# Tuning an antibody Fv against an anti-sigma factor antagonist

The target was the anti-sigma factor antagonist from Candidatus Paracaedibacteraceae.

Target sequence: MNYTCKTVGDAVIIDIKGRLTFADYSQFRELTELFTENKSRECQLNLNDLEFIDSAGLGMLLIARDKMRMQDGEVTLRGAHGQVKKMLDLGHFSSLFRVE

Starting Fv, numbered sequentially along each chain: VH: QVQLQQSDAELVKPGASVKISCKASGYTFTLNPMHWAKQKPEQGLEWIGYIFPHSGDIKYNEKFKGKATLTADKSSSTAYMQLNSLTSEDSAVYFCKRLNSGHWGQGTTLTVSS VL: DIQMTQSPASLSVSVGETVTITCRASENIKERLAWYQQKQGKSPQLLVYAADKLEDGVPSRFSGSGSGTQYSLKINSLQSEDFGSYYCQHSLNYPLTFGGGTRLEIK

Modelled complex:
């Protein structure tokens, strides 16, 4: 995966591009450390340029959600389309995340 | 654990420039914005700006635009703040810090003497 | 810019007393507020984040509260090591302004 990050105050905004699979686990785990160490209450994952996600990728999103919930924060998924949207729908992610 | 080590105190003449360093260890430098603050005894703490080392994204407090220039060296995990056109009003302690964290640098005292 | 008005500017109190320091924001900051303690000659240290969440290792005699534009830091049963300066800072948007500070002197 490729990504960019920025912050607005203590909110973290991440644009994810390409593919999210198990090969990205180490890099994705490092991103989630930003939430906890910065004590963010809000994380926005922009999936507009994400073309592919597999079951490992879905698991990574759940890990991010769990980390944010431990500090009373929220993860928002934005702009999912195509295969990514289908995978989120199959996993019932709208019941687990704020989806926009 | 997390450590932010700043460069030593500086004594400089008016009109000069200075570059303060902040070396980070114990965390992922590239994915954590580095913030800078100024402290004068009578004026308290002022936020200067931040740099996000991975993307190079920078924001300045408008008060410090043109005064401060923030850079980062990913290979050495070091953030820098350059202060230009120094006057006595720039005499202060300068901190690097992480937002919402107890991890601040030890401070760098800058004295601008005529 | 969001202005942070902190009060009182200084306070002289005895060990064992309860102290409340307030911080008022010029607009709603949605509980995105931190409290820092700075002992003389030292760097500031985080006490409270997200308005009411105590940083690990901070004594439970410290507590934060508030919402919207009004926030408070309370120190119950003040100890001699609590003297120093206290600052609030919001984290809603840029610039990340600080309050003017409160100097706490134990007398």
């Amino acid at each position: 995966m490729n990504y960019t990050c920025k912050t607005v105050g203590d909110a973290v905004i991440i644009d994810i591009k390409g593919r999210l699979t198990f090969a990205d686990y180490s890099q994705f785990r490092e991103l989630t450390e930003l939430f906890t160490e910065n004590k963010s209450r809000e994380c926005q994952l922009n999936l507009n340029d994400l073309e592919f996600i597999d079951s490992a990728g879905l698991g990574m999103l759940l890990i991010a959600r769990d980390k944010m919930r431990m500090q009373d924060g929220e993860v928002t998924l934005r702009g999912a389309h195509g295969q990514v949207k289908k995978m989120l729908d199959l996993g019932h992610f709208s019941s687990l995340f704020r989806v926009e | 654990q997390v450590q932010l080590q700043q460069s030593d105190a500086e004594l400089v003449k008016p009109g000069a420039s200075v570059k303060i360093s902040c070396k980070a260890s114990g965390y992922t430098f590239t994915l954590n914005p580095m913030h800078w603050a100024k402290q004068k005894p009578e004026q308290g703490l002022e936020w200067i700006g931040y740099i996000f080392p991975h993307s190079g994204d920078i924001k300045y407090n408008e008060k410090f635009k043109g005064k401060a220039t923030l850079t980062a060296d990913k290979s050495s995990s070091t953030a820098y703040m350059q202060l230009n056109s120094l006057t006595s009003e720039d005499s202060a302690v300068y901190f690097c810090k992480r937002l919402n964290s107890g991890h601040w640098g030890q401070g760098t005292t800058l004295t601008v003497s005529s | 810019d969001i202005q942070m008005t902190q009060s009182p500017a200084s306070l002289s109190v005895s060990v064992g007393e309860t102290v409340t320091i307030t911080c008022r924001a010029s607009e709603n900051i949605k509980e995105r507020l931190a409290w820092y303690q700075q002992k003389q000659g030292k760097s500031p240290q985080l006490l409270v984040y997200a308005a009411d969440k105590l940083e690990d290792g901070v004594p439970s005699r410290f507590s934060g509260s508030g919402s919207g534009t009004q926030y408070s830091l309370k120190i119950n049963s003040l100890q001699s090591e609590d003297f120093g300066s206290y600052y609030c800072q919001h984290s809603l948007n840029y610039p990340l302004t600080f309050g003017g500070g409160t100097r706490l002197e134990i007398k």

Nothing here was measured experimentally; all structures and binding effects are computational predictions.

## Around target Asp10 and Glu37

The first mutant was VH H54Y/VL S91P. VH His54 had rested against target Tyr3, while VL Ser91 held target Asp10 with hydrogen bonds, including one between their backbones. The pair was predicted to destabilize the complex severely, leaving the starting design as the incumbent. No reliable pose emerged. Proline lacks both a hydroxyl and a backbone NH, so it may have broken the grip on Asp10, although the tyrosine could share the blame.

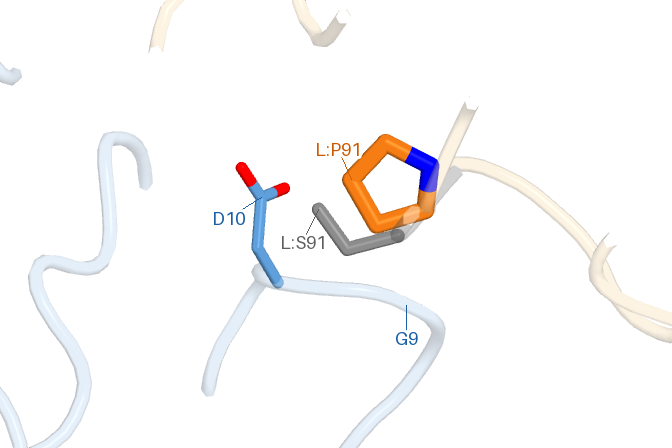
VL S91P beside target Gly9 and Asp10, with the old side chain gray, the new one orange and target residues blue. Dashes in these pictures mark polar contacts in a single prediction; a bond that most other predictions lack is treated as absent in the text.

VL R32L/K53F replaced two positive charges with hydrophobic groups. Arg32 had formed salt bridges with target Asp10 and Glu42, and Lys53 with target Asp72. By the score, this mutant was far inferior. It could not be placed confidently, plausibly because neither replacement can pair with a carboxylate.

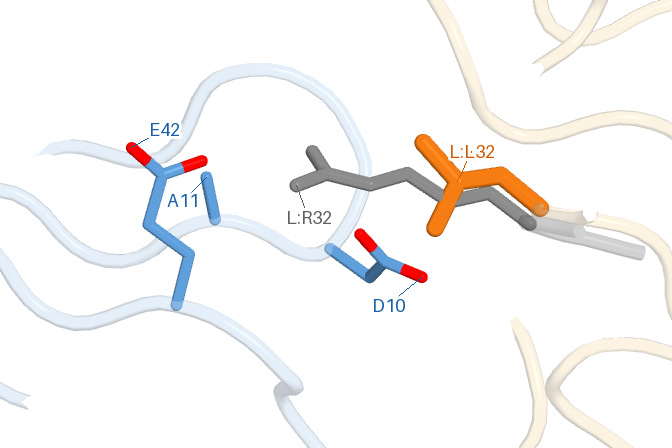
VL R32L, overlaid on the earlier design's pose, near target Asp10, Ala11 and Glu42.

In VH R98N/VL A50V, the outgoing arginine had bridged from CDR-H3 to target Glu37, and the alanine had touched target Arg41. A large destabilization was predicted, again with an uncertain binding mode. Losing the salt bridge was a likely cause, but valine's effect could not be separated from it.

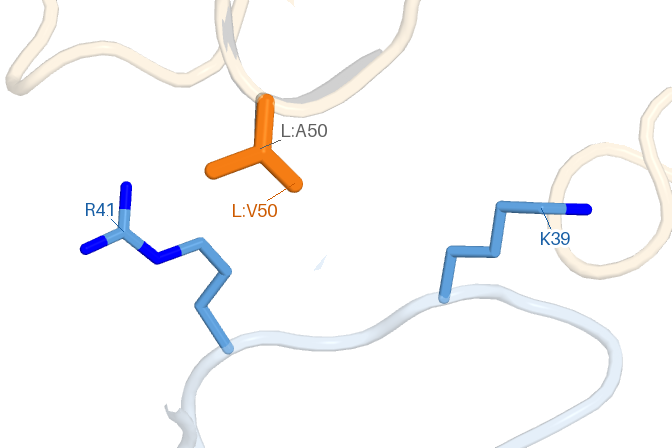
VL A50V, superimposed on the earlier design's pose, with target Lys39 and Arg41.

## CDR-L3 and target Thr7 to Gly9

VH R98H/VL Y94L changed the same partner of Glu37, along with a tyrosine that lay across target Thr7, Val8 and Gly9 and hydrogen-bonded to Thr7 and Gly9. The result was far inferior by the score and gave no trustworthy pose. Histidine is short and mostly neutral, and leucine's side chain cannot hydrogen-bond, so either site may have suffered.

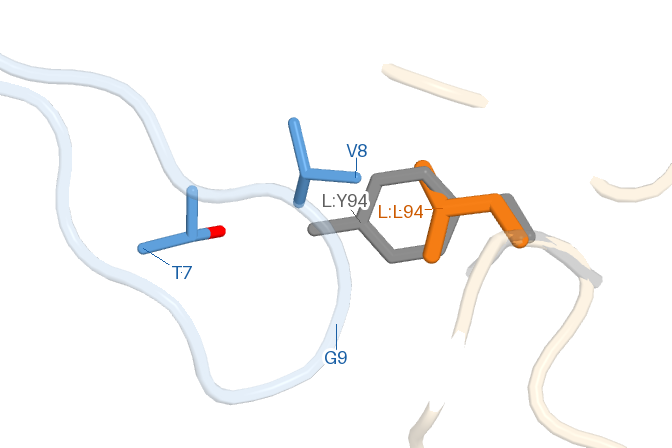
VL Y94L, laid onto the earlier design's pose, alongside target Thr7, Val8 and Gly9.

VL Y49W/Y94D revisited that tyrosine and also replaced framework Tyr49, which leaned on target Lys39. This mutant was predicted to stabilize the complex and became the incumbent. Trp49 kept Lys39 and reached target Gln71, while Asp94 retained only the bond to the Gly9 backbone. VH Asn100 also settled against Lys39, and VL Leu96 against Gly9. The broader ring may have helped, and position 94 evidently did not require an aromatic residue.

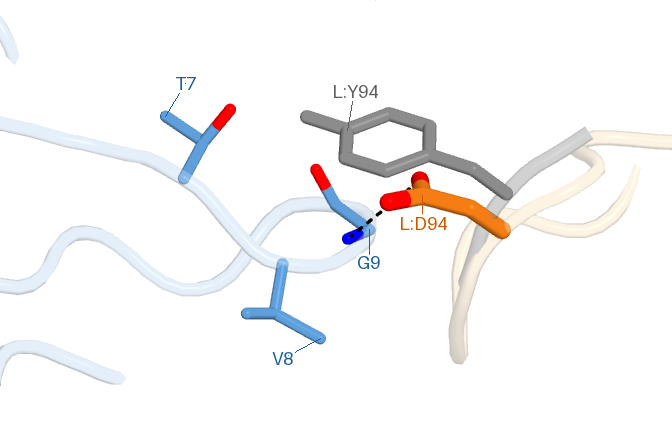
VL Y94D with target Thr7, Val8 and Gly9.

## CDR-H2 and the neighboring loops

Next came VH H54L/R98K, at the residues contacting target Tyr3 and Glu37, respectively. Predicted stability was essentially unchanged, and the incumbent stayed. Leucine still met Tyr3 and lysine preserved the salt bridge, suggesting that positive charge mattered more at position 98 than arginine's shape.

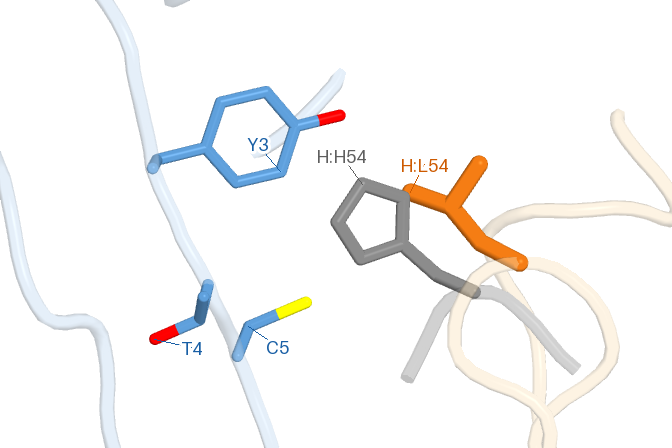
VH H54L next to target Tyr3, Thr4 and Cys5.

VH F52P/VL E31I removed a ring nestled among target Cys5, Lys6, Thr7 and Leu34, plus a glutamate that only grazed target Arg41. It proved inferior by the score. VL Ile31 packed against Arg41, but VH Pro52 made no lasting contact and VH His54 lost Tyr3. The missing aromatic surface, perhaps with a distorted loop, probably outweighed any gain.

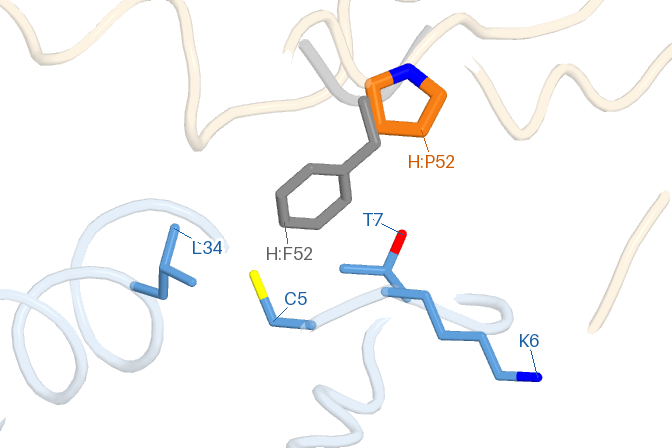
VH F52P among target Cys5, Lys6, Thr7 and Leu34.

Before the mutations VH L31I/Y50E, the leucine touched target Tyr3 and Glu30, and the tyrosine hydrogen-bonded to the backbone of target Thr7. The score was about level with the incumbent's, so neither mutation was kept. Isoleucine held the same partners, glutamate bonded to Thr7, and CDR-H3 traded some contacts for others. Both replacements apparently did much the same job as their predecessors.

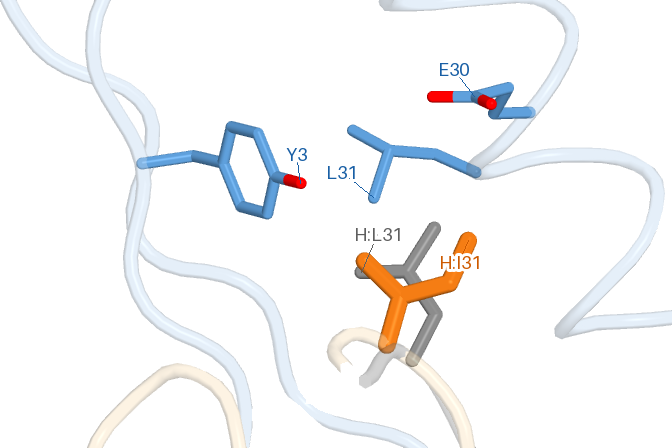
VH L31I with the target's Tyr3, Glu30 and Leu31.

VH R98K/VL S91N altered the salt-bridge partner of target Glu37 and the serine holding target Asp10. Destabilization was predicted. Lys98 kept its bridge and Asn91 its backbone bond, but the additional hydrogen bond to Asp10 vanished, as did VL contacts with target Gly9 and Gln71. Since lysine had been tolerated earlier, suspicion fell on asparagine, which may fit poorly in serine's small space.

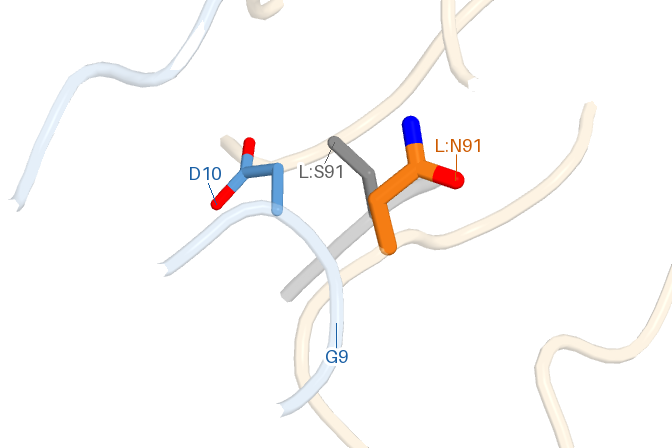
VL S91N beside target Gly9 and Asp10.

## The target's first strand and Arg41

VH H54Q/VL E31T returned to the histidine on target Tyr3 and the glutamate at the fringe of target Arg41. Superior by the score, it took over as the incumbent. Gln54 stayed against Tyr3 and added hydrogen bonds to the backbone of target Tyr3 and Cys5, while Thr31 hydrogen-bonded to Arg41. Glutamine's amide can both donate and accept, which suits an exposed strand edge, though either mutation could have supplied the gain.

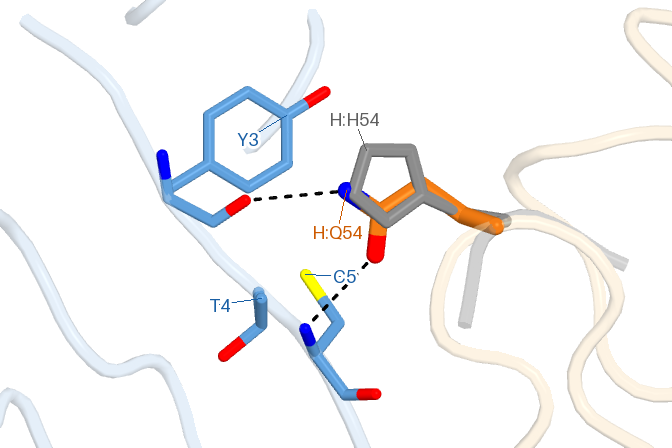
VH H54Q along target Tyr3, Thr4 and Cys5.

VH Y50H/VL A50T exchanged a tyrosine bonded to target Thr7 and an alanine touching target Arg41. Together they were predicted to stabilize the complex, and both were carried forward. Each new residue kept its predecessor's partner, although His50 gave up the bond to Thr7's backbone. A backbone bond to Arg41 passed from VL Thr31 to VL Lys30, and VL Asp94 picked up target Val8. These modest shifts did not clearly explain the improvement.

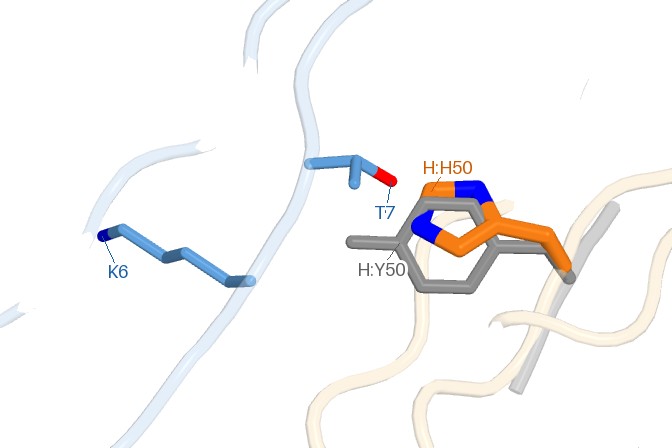
VH Y50H near target Lys6 and Thr7.

VL T50Y/D94N enlarged the threonine against target Arg41 and neutralized the aspartate contacting target Val8 and Gly9. The mutant scored as inferior to the incumbent. Tyr50 made new hydrogen bonds to target Asp10 and Arg41, and Asn94 kept Gly9 but lost Val8. Across the interface, VH lost its salt bridge to Glu37 and its packing against target Glu30 and Leu34. The bulky ring may have shifted the Fv, buying local contacts at the expense of distant ones.

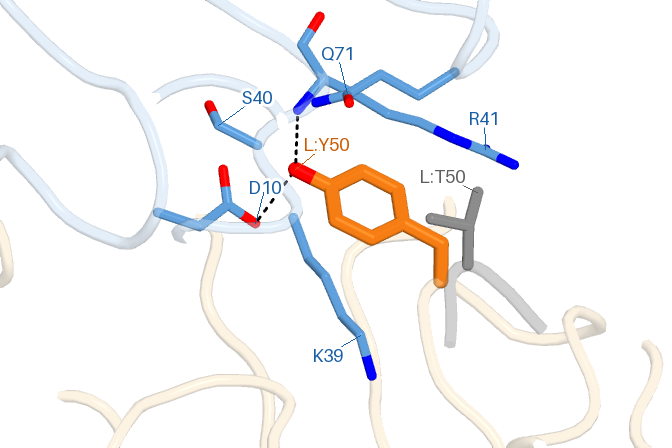
VL T50Y amid target Asp10, Lys39, Ser40, Arg41 and Gln71.

## CDR-H3 and CDR-L1

In VH L99R/VL R32K, the original leucine lay against target Glu37 and Asn38, while the original arginine paired with target Asp10 and touched Arg41. The prediction was a strongly destabilized complex. VH Arg99 bonded to Glu37's backbone but brought its positive charge close to target Lys39, and VL Leu46 lost contact with that lysine. Because VL Lys32 still bridged to Asp10 and added target Glu42, repulsion at position 99 seemed the likelier cause, though it was not tested alone.

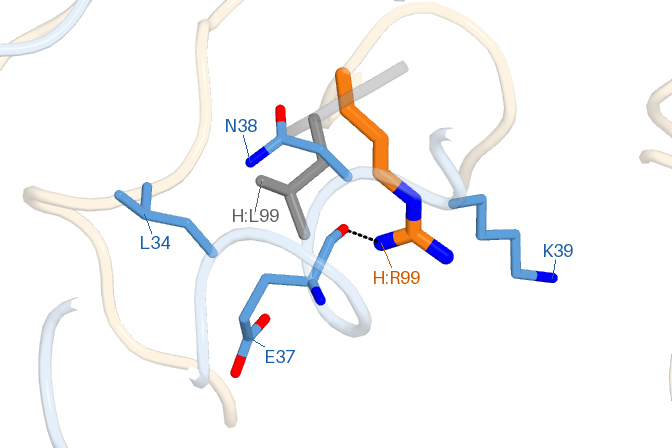
VH L99R facing target Leu34, Glu37, Asn38 and Lys39.

VL R32P/N93D changed the same partner of Asp10, along with an asparagine that scarcely reached target Gly9. This pair was far inferior by the score. Both new residues only brushed the target, and CDR-H3 lost contacts with target Glu37 and Asn38. Removing a salt bridge while adding negative charge near Asp10 probably hurt, and proline may also have reshaped CDR-L1.

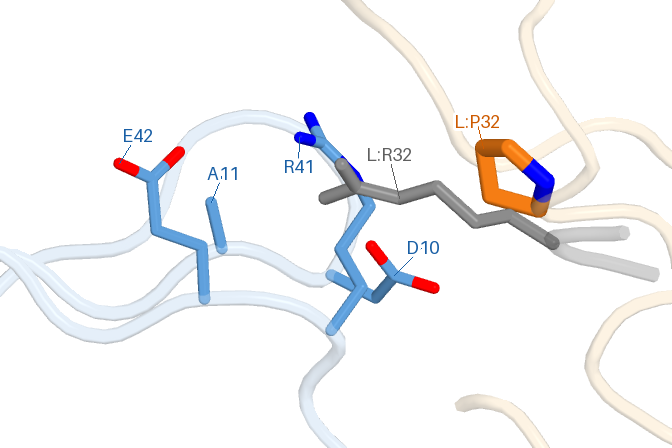
VL R32P with target Asp10, Ala11, Arg41 and Glu42.

VH R98E/VL T31I reversed the charge paired with target Glu37 and removed the threonine hydrogen-bonded to target Arg41. It was predicted to destabilize the complex greatly. VH Glu98 found no steady partner, and VL Ile31 offered Arg41 only packing. Repulsion from Glu37 would fit the pattern, since every mutant without arginine or lysine at position 98 fared badly, but the lost hydrogen bond may have contributed.

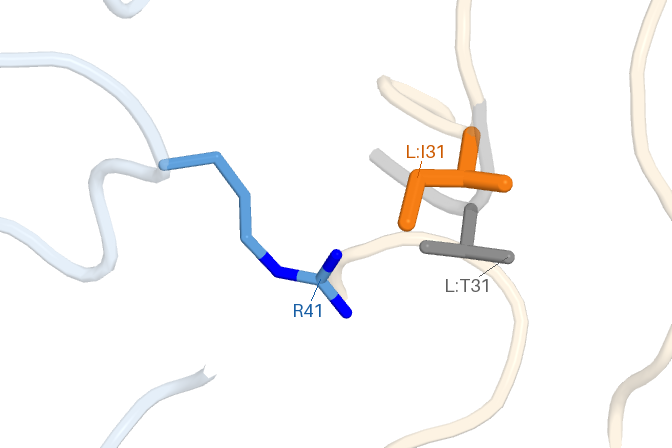
VL T31I beside target Arg41.

## The whole interface

The best design carried VH Y50H/H54Q and VL E31T/Y49W/A50T/Y94D. It was far superior to the start by the score, and its interface was modelled with confidence.

Final sequence: VH: QVQLQQSDAELVKPGASVKISCKASGYTFTLNPMHWAKQKPEQGLEWIGHIFPQSGDIKYNEKFKGKATLTADKSSSTAYMQLNSLTSEDSAVYFCKRLNSGHWGQGTTLTVSS VL: DIQMTQSPASLSVSVGETVTITCRASENIKTRLAWYQQKQGKSPQLLVWTADKLEDGVPSRFSGSGSGTQYSLKINSLQSEDFGSYYCQHSLNDPLTFGGGTRLEIK

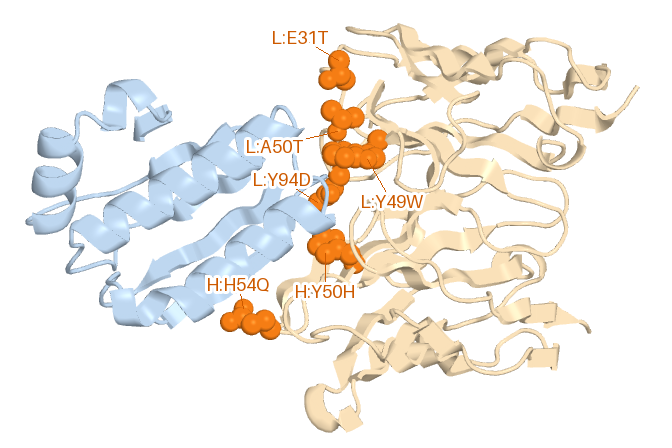
The final complex, with the target pale blue, the binder pale orange and side chains that differ from the start as orange spheres.

Because mutations came in pairs, preferences at single positions remain inferences. The predictions favored positive side chains at VH 98 for target Glu37 and at VL 32 for target Asp10, with a small serine at VL 91 also holding Asp10. The best design likewise kept salt bridges from VL Lys53 to target Asp72 and from VL Glu55 to target Lys39.

Along the target's first strand, they favored an aromatic ring at VH 52 flanked by hydrogen-bonding residues, histidine at VH 50 and glutamine at VH 54. In VL, the preferred combination was tryptophan at 49 against target Lys39 and Gln71, compact threonines at 31 and 50 around target Arg41, and a polar residue at 94 reaching the backbone of target Gly9.

The changes to avoid, by these predictions, were prolines at contact positions, neutralized or reversed salt bridges, positive charge at VH 99 beside target Lys39, and a large ring at VL 50.